An antibody Fv against a bacterial phBC6A51-type homeodomain protein

The site on this phBC6A51-type homeodomain protein is largely helical, with acidic and basic side chains crowded among tyrosines and aliphatic residues. An antibody covering it must displace water from both kinds of charge and compensate each at close quarters.

Target: MFIREGLKNKKTKINICNYLRGGLYKKDAAIMAGISEKTFYRWVEEDDSFDSQVEASILEYKHSLIQTLNLNAEKNGMLALQILKIRWPKEWTQPQD

Starting Fv: VH: EVQLVESGGGLVQPKGSLKLSCAASGFIFGLKIMNWVRQAPGKGLEWVARILTDGPDTVTYYADSVKDRFTISRDDSQSMLYLQMNNLKTEDTAMYYCVRTGRPYWGQGTSVTVSS VL: DIQMTQSPASLSASVGETVTITCRASGNIDNRLAWFQQKQGKSPQLLVYNAKKLLDGVPSRFSGSGSGTQYSLKINSLQPEDFGSYYCQHYDLDSWTFGGGTKLEIK

In silico complex, binder last:
């Protein structure tokens, strides 16, 4: 019984991280994986390994956009830069005025 | 090493205002839920507020005792957590702690005294 | 809102004794409960979360138990460094709620 519940939660945590690597926000990743936002943040609070995997997954998405930007800087990186500006505006948006 | 350092406490008159700060280091600040917890002298712990960020959304929650008087905010680029306290009352007198959710870390606290 | 009732408010015990502190929640909290230790003049430190899970580095003489609305922290073979205050905490997405605390004094 506990083993089956633990495996289900492990699979769900993996699925959440895959959605985050694809660029979904945390609440949407939780919904897509079939859990509530409340359960997601409970797991973040209680499971240090999951918390670290969530952080890593979000950074992997950021890293993939930076790689796209670097590979296509002359013509095709502008969309990746726009996503970076939307997601991390203080890092990627120049101060105006 | 995770560090949380509160500042901005002091003596203030009733109905006054004060802004607390918490400087964070040693972790990715913008990915963590942050809280304020207070402890009146000789009393127990009382949760005050929390803030989380998910993409463009910033979500805040408050204890009923401080709702509409206190505002929690963060500046992720500077790794700073804030608590704006308005219309202060004597019952707000406490040590205020900055607290990270997840693997929890607590600051040393900053003291606020509301007295005429 | 969930309210946490912690007892006893104070407790005196000798080194080597076993003590138990209890918390009752006003509704089912599904093991979303933590225990903190606070030594005089220091910030609280986590001992137990998810009702029964001991944080790494916390001595095994500490143990959490309970379910539903009733939870306990047990300290076996009390040591001098265990003196201080103890708090239970219910945690949820939108709030934390602490119990009233227990002052544990060493005789």
């Amino acid at each position: 019984m506990f083993i089956r519940e633990g495996l289900k939660n492990k699979k769900t945590k993996i699925n959440i991280c895959n959605y985050l690597r694809g660029g979904l926000y945390k609440k949407d990743a939780a919904i897509m994986a079939g859990i509530s936002e409340k359960t997601f943040y409970r797991w973040v609070e209680e499971d240090d390994s999951f918390d670290s995997q969530v952080e890593a997954s979000i950074l992997e998405y950021k890293h993939s956009l930076i790689q796209t930007l670097n590979l296509n800087a002359e013509k095709n990186g502008m969309l990746a830069l726009q996503i970076l500006k939307i997601r991390w505006p203080k890092e990627w948006t120049q101060p105006q005025d | 090493e995770v560090q949380l350092v509160e500042s901005g406490g002091g003596l203030v008159q009733p109905k006054g205002s004060l802004k607390l700060s918490c400087a964070a280091s040693g972790f990715i600040f913008g990915l963590k839920i942050m809280n304020w917890v207070r402890q009146a002298p000789g009393k127990g712990l009382e949760w005050v507020a929390r803030i989380l960020t998910d993409g463009p959304d910033t979500v805040t929650y408050y204890a009923d005792s401080v709702k509409d008087r206190f505002t929690i905010s963060r500046d992720d680029s500077q790794s700073m957590l804030y608590l704006q306290m308005n219309n202060l009352k004597t019952e707000d007198t406490a040590m205020y702690y900055c607290v990270r959710t997840g693997r929890p870390y607590w600051g040393q606290g900053t003291s606020v005294t509301v007295s005429s | 809102d969930i309210q946490m009732t912690q007892s006893p408010a104070s407790l005196s015990a000798s080194v080597g004794e076993t003590v138990t502190i209890t918390c009752r929640a006003s509704g089912n909290i599904d093991n979303r409960l933590a225990w903190f230790q606070q030594k005089q003049g220091k910030s609280p430190q986590l001992l137990v979360y998810n009702a029964k899970k001991l944080l790494d580095g916390v001595p095994s003489r500490f143990s959490g138990s309970g379910s539903g609305t009733q939870y306990s922290l047990k300290i076996n073979s009390l040591q001098p460094e265990d003196f201080g205050s103890y708090y239970c905490q219910h945690y949820d997405l939108d709030s934390w709620t602490f119990g009233g605390g227990t002052k544990l004094e060493i005789k």

Every structure and binding effect described here is computed, not measured. Numbering runs sequentially along each chain, and residues given without a chain belong to the target. Each mutant is built on and compared with the incumbent, the best design so far.

1. With heavy-chain Leu31Asn/light-chain Trp96Lys, the Fv is predicted to grip the target better. In CDR-L3, the lysine turns a hydrogen bond to Glu45 into a salt bridge, while the CDR-H1 asparagine keeps Glu55 but loses Ile58. Charge pairing plausibly outweighs the lost packing, and both substitutions carry forward.

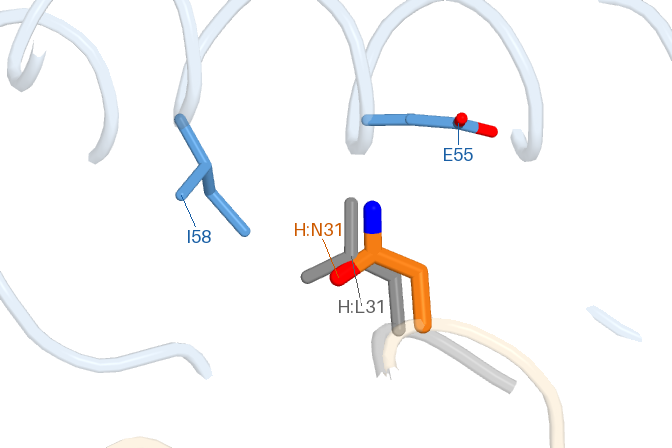
Heavy-chain Leu31Asn beside Glu55 and Ile58, with the old side chain gray, the new one orange and target residues blue. The close-ups each come from a single predicted structure, whose polar contacts are dashed; the text counts only contacts that most of the models share.

2. For heavy-chain Gly102Leu/light-chain Leu93Phe, the computed call is unfavorable. The new CDR-H3 leucine lies against Glu45, a poor chemical match. The CDR-L3 phenylalanine keeps Glu37 and Tyr41 but loses Lys38, as does light-chain Asp94. Either substitution could be responsible.

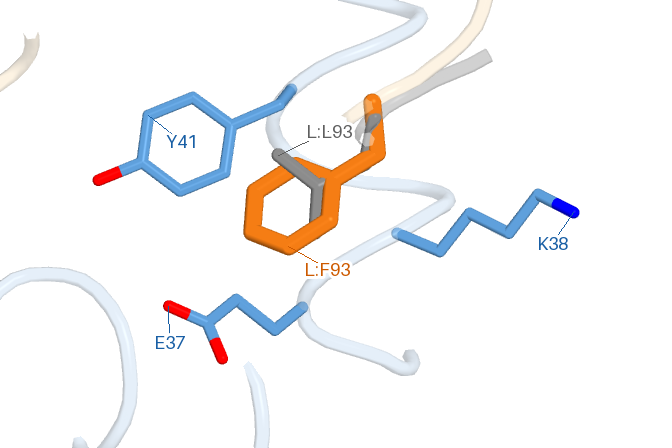
Light-chain Leu93Phe with Glu37, Lys38 and Tyr41.

3. Heavy-chain Ile33Phe/light-chain Asp30Ser brings much poorer predicted binding. The mutant cannot be placed reliably, so I can only infer that the ring crowds Tyr41, where the isoleucine sits, or that the aspartate's salt bridge to Arg42 is missed.

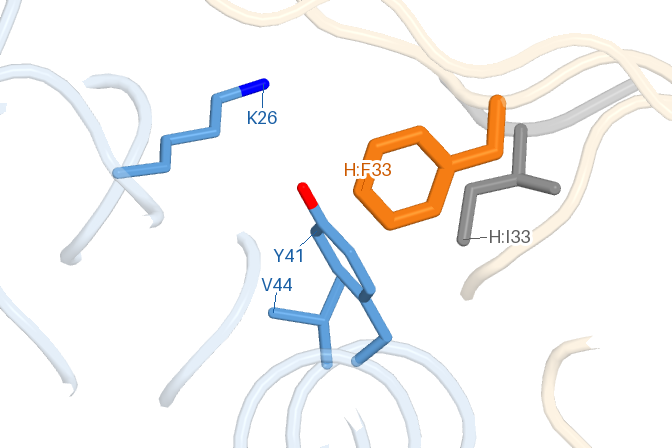
Heavy-chain Ile33Phe with Lys26, Tyr41 and Val44.

4. The light-chain Tyr49Arg mutant is predicted to bind more strongly. At this framework position, tyrosine only rests against Glu46. Arginine keeps that contact, hydrogen-bonds to the backbone of Glu45 and Glu46, and forms a salt bridge with Asp48. A long cationic donor suits this acidic stretch, and the mutant becomes the incumbent.

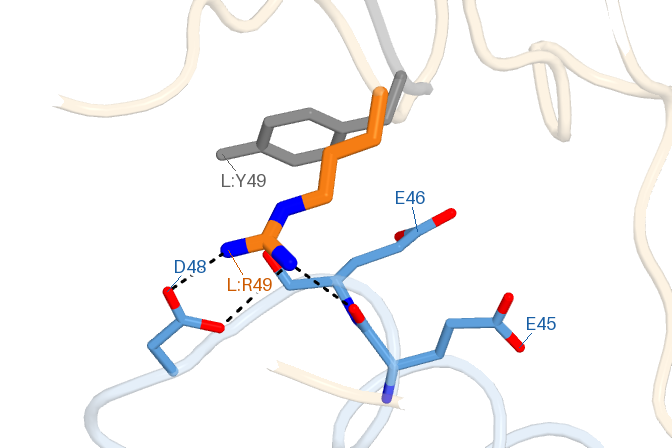
Light-chain Tyr49Arg with Glu45, Glu46 and Asp48.

5. The computed call for heavy-chain Asp54Gly/Arg103Tyr is a large loss. In the incumbent, the CDR-H2 aspartate hydrogen-bonds to the backbone of Lys26 and Lys27, and the CDR-H3 arginine touches Asp48. No dependable pose emerges, though glycine probably forfeits that backbone anchor.

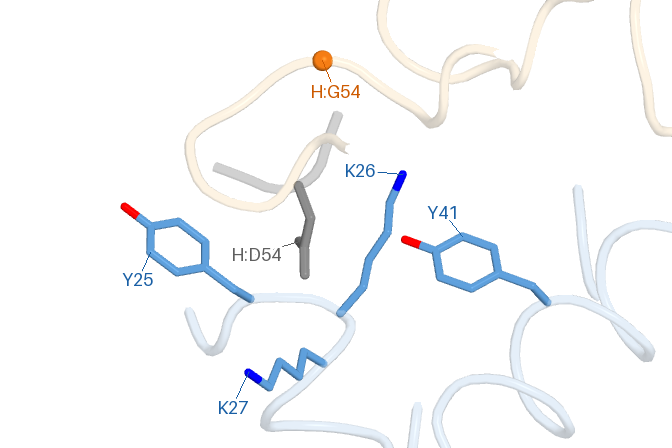
Heavy-chain Asp54Gly, laid onto the earlier pose, with Tyr25, Lys26, Lys27 and Tyr41.

6. With heavy-chain Gly55Leu/light-chain Arg32Asp, the modelled grip is far worse. The CDR-L1 arginine sits awkwardly against Arg42, but an aspartate might be repelled by nearby Glu46. Leucine may also strain CDR-H2, where the glycine grazes Tyr25. The pose is too uncertain to decide.

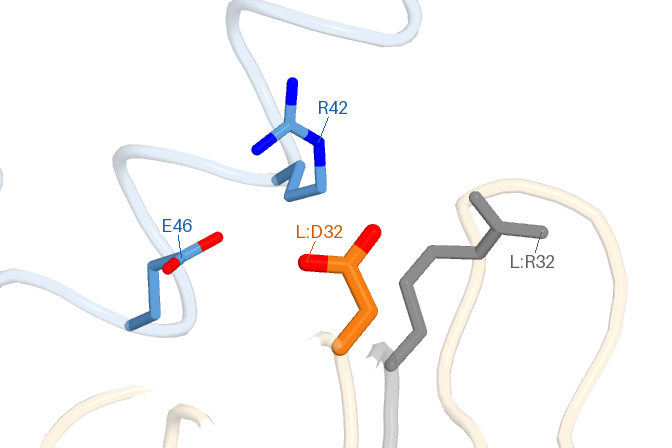
Light-chain Arg32Asp with Arg42 and Glu46.

7. For heavy-chain Asn31Leu/Thr101Ser with light-chain Arg32Tyr, the prediction is favorable. The restored leucine covers Glu55 and Leu59, and the CDR-H3 serine hydrogen-bonds to Glu45 where threonine merely packs. Tyrosine lies against Arg42 and Glu46, removing the like-charge contact, and Arg42 switches its salt bridge from light-chain Asp30 to light-chain Asp92. All three are kept and share the credit.

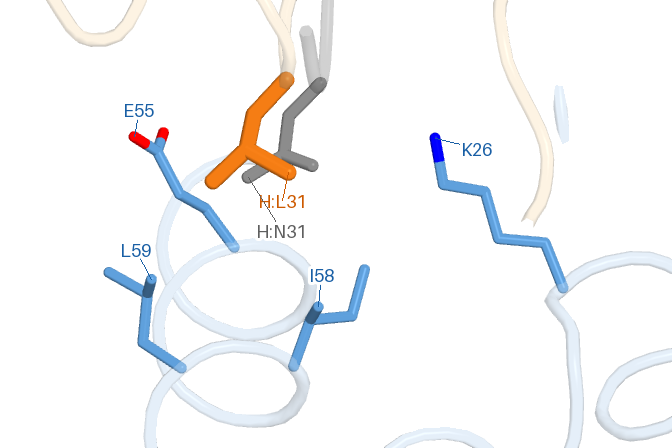
Heavy-chain Asn31Leu with Lys26, Glu55, Ile58 and Leu59.

8. Light-chain Leu93Val gives poorer predicted binding. Valine still meets Lys38 and Tyr41 but no longer reaches Glu37, suggesting that leucine's extra length matters.

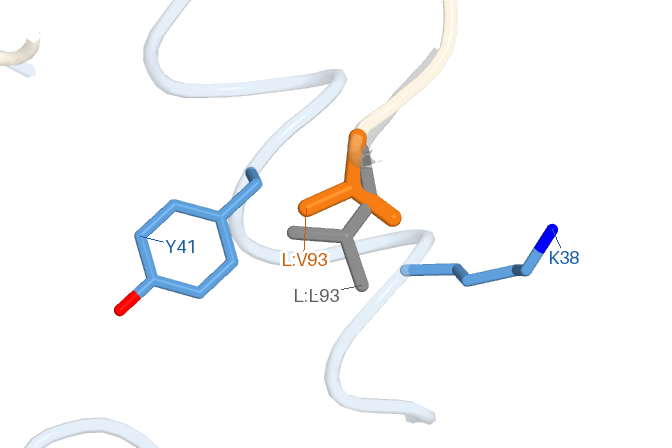
Light-chain Leu93Val with Lys38 and Tyr41, the old binder laid onto the new pose.

9. The light-chain Arg49Tyr/Lys96Trp mutant is expected to bind more weakly. These reversions give up salt bridges to Asp48 and Glu45, and heavy-chain Ser101 and Arg103 lose polar contacts too. Aromatic packing and the tryptophan's hydrogen bond to Glu45 apparently do not make up for the missing charges.

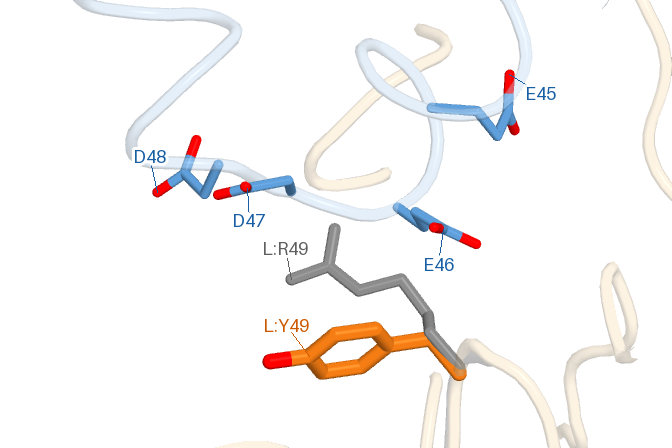
Light-chain Arg49Tyr with Glu45, Glu46, Asp47 and Asp48.

10. The computed call for heavy-chain Ile33Ser/light-chain Asn50Gln is a gain. Serine all but releases Tyr41, and the CDR-L2 glutamine rests on Glu46 as asparagine does. Glu45 gains a backbone hydrogen bond from heavy-chain Gly102 but loses a salt bridge to heavy-chain Arg50. These contacts do not clearly explain the gain, but this mutant is the new incumbent.

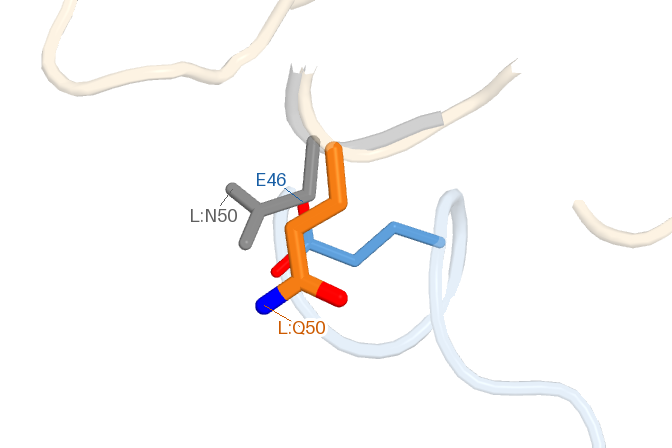
Light-chain Asn50Gln with Glu46.

11. With heavy-chain Leu52Lys/Arg103Tyr and light-chain Asp92Leu, the predicted grip is worse. The lysine still lies on Tyr41, but the tyrosine cannot form a salt bridge with Asp48, and the CDR-L3 leucine surrenders those to Lys38 and Arg42. Light-chain Leu93 also loses its packing. The lost charge pairs are a likely cause.

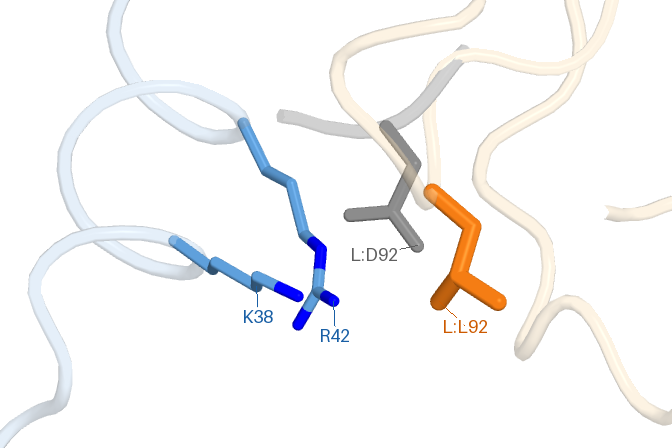
Light-chain Asp92Leu with Lys38 and Arg42.

12. For light-chain Arg49Lys/Gln50Tyr, the modelled verdict is unfavorable. Lysine reproduces arginine's contacts with Glu45, Glu46 and Asp48, and tyrosine meets Glu46 as glutamine does, so the contacts leave the loss unexplained.

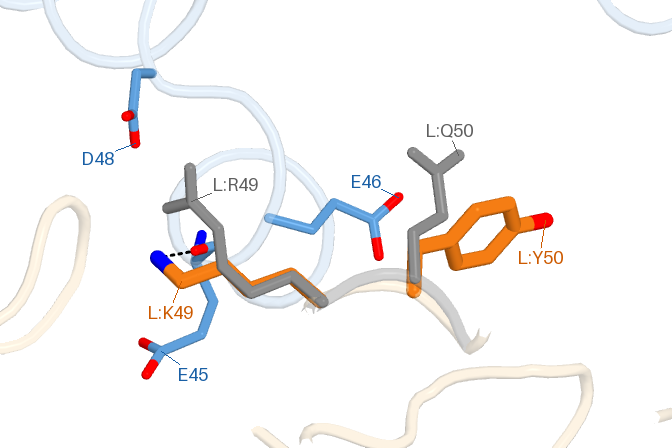
Light-chain Arg49Lys/Gln50Tyr with Glu45, Glu46 and Asp48.

13. Heavy-chain Leu31Gly/Asp54Arg with light-chain Asn31Ile yields much poorer predicted binding. Glycine abandons the packing on Glu55, Ile58 and Leu59. Arginine pairs with Glu37 but crowds the like-charged Lys27 and loses the backbone hydrogen bonds. The isoleucine makes no lasting contact and the asparagine only grazes Glu46, so I suspect the heavy chain.

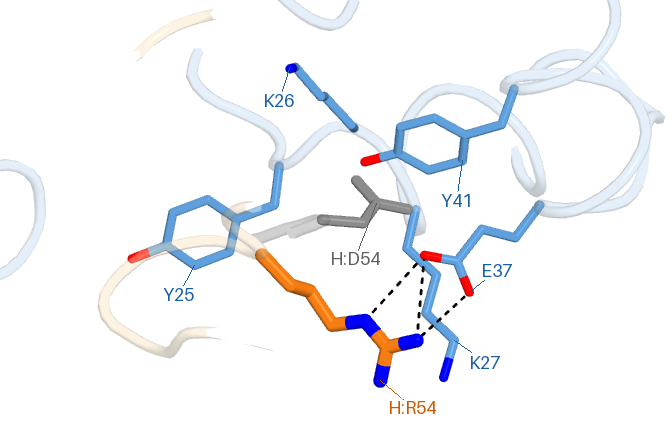
Heavy-chain Asp54Arg with Tyr25, Lys26, Lys27, Glu37 and Tyr41.

14. The light-chain Leu93Phe mutant, now a single substitution, is predicted to bind more weakly. The ring retains Glu37, Lys38 and Tyr41, and polar contacts appear elsewhere, but light-chain Asp94 again loses its salt bridge to Lys38. The extra bulk may disturb that pairing.

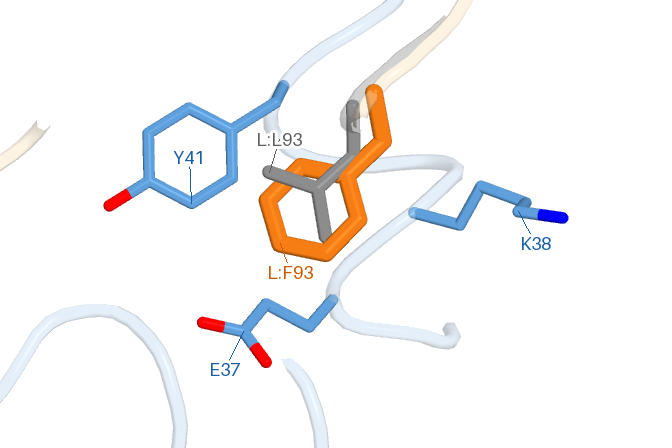
Light-chain Leu93Phe with Glu37, Lys38 and Tyr41.

15. The computed call for heavy-chain Gly55Tyr with light-chain Asp92Gln/Leu93Arg is a large loss. Glutamine offers Arg42 hydrogen bonds in place of the aspartate's salt bridges, and neither the arginine nor the tyrosine finds a steady partner. Heavy-chain Asp54 lets go of Tyr25 and Lys26, so both CDR-H2 and CDR-L3 appear to loosen.

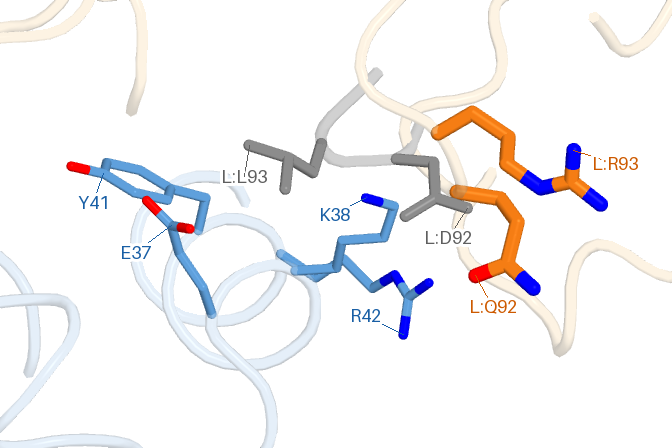
Light-chain Asp92Gln/Leu93Arg with Glu37, Lys38, Tyr41 and Arg42.

16. With heavy-chain Lys32Tyr/light-chain Tyr32Trp, the predicted grip is far worse. Tryptophan adds Trp43 to the contacts with Arg42 and Glu46, but the CDR-H1 tyrosine reduces salt bridges with Asp51 and Glu55 to hydrogen bonds. The missing charge probably contributes, though the larger ring may too.

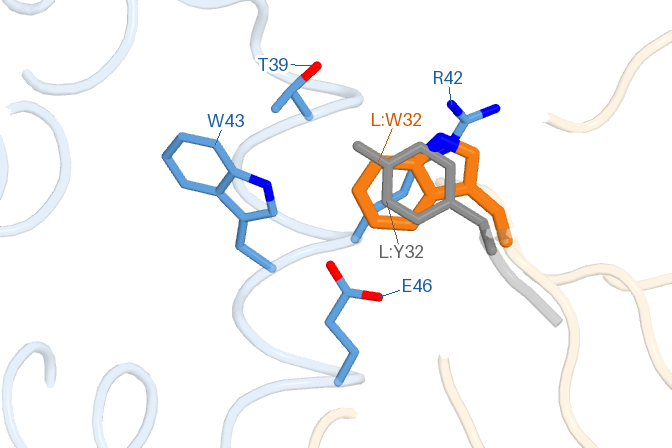
Light-chain Tyr32Trp with Thr39, Arg42, Trp43 and Glu46.

17. For light-chain Arg49Asn/Leu93Pro, the prediction is unfavorable. Asparagine hydrogen-bonds to the Glu46 backbone, but Asp48 loses its salt bridges to both this position and heavy-chain Arg103. Proline trades Glu37 for Arg42. Shorter reach may hurt at both positions.

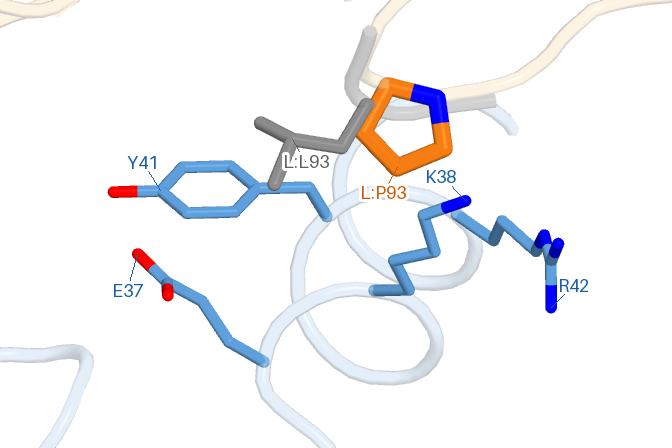
Light-chain Leu93Pro with Glu37, Lys38, Tyr41 and Arg42.

18. Heavy-chain Lys32Asp gives poorer predicted binding. A carboxylate now faces Asp51 and Glu55, replacing attraction with repulsion. Heavy-chain Arg103 leaves Asp48 to pair with them, apparently without fully compensating.

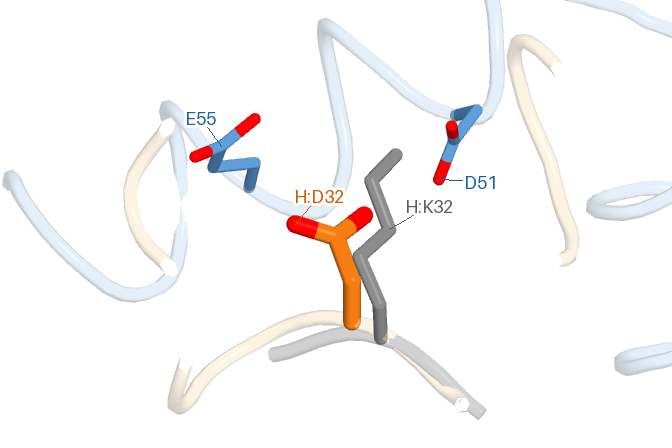
Heavy-chain Lys32Asp with Asp51 and Glu55.

The best design is mutant 10, which has a confidently modelled interface and is predicted to bind far better than the start. It carries heavy-chain Ile33Ser/Thr101Ser and light-chain Arg32Tyr/Tyr49Arg/Asn50Gln/Trp96Lys.

Final Fv: VH: EVQLVESGGGLVQPKGSLKLSCAASGFIFGLKSMNWVRQAPGKGLEWVARILTDGPDTVTYYADSVKDRFTISRDDSQSMLYLQMNNLKTEDTAMYYCVRSGRPYWGQGTSVTVSS VL: DIQMTQSPASLSASVGETVTITCRASGNIDNYLAWFQQKQGKSPQLLVRQAKKLLDGVPSRFSGSGSGTQYSLKINSLQPEDFGSYYCQHYDLDSKTFGGGTKLEIK

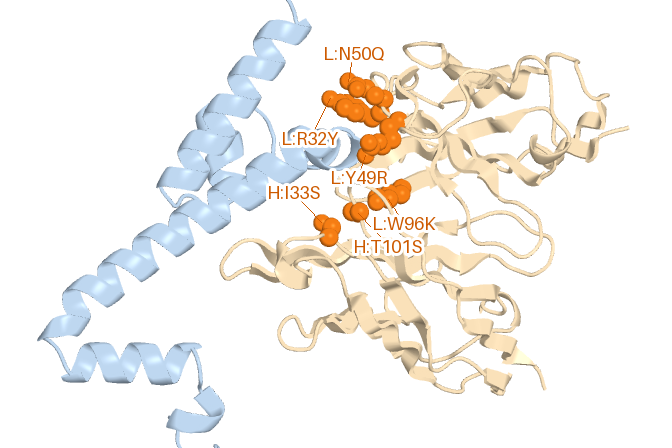
The final complex, target pale blue and Fv pale orange, with side chains that differ from the start as orange spheres.

The predictions favor matching charge patch by patch. The acidic residues want cations: light-chain Lys96 for Glu45, light-chain Arg49 and heavy-chain Arg103 for Asp48, and heavy-chain Lys32 for Asp51 and Glu55. Lys38 and Arg42 are met by light-chain Asp92, helped by light-chain Asp94 at Lys38, while neutral light-chain Tyr32 spans Arg42 and Glu46. Heavy-chain Asp54 holds the Lys26 and Lys27 backbone, and heavy-chain Ser101 and Gly102 hydrogen-bond to Glu45. Leucines supply packing, with light-chain Leu93 and heavy-chain Leu52 on Tyr41 and heavy-chain Leu31 on Ile58 and Leu59.

Single substitutions give the firmest advice: keep light-chain Arg49, avoid an acid at heavy-chain 32, and neither shorten nor enlarge light-chain Leu93. More tentatively, since the evidence comes from combined substitutions, the predictions disfavor neutralizing paired charges, replacing heavy-chain Asp54, and adding bulk at heavy-chain 33, 55 or 102.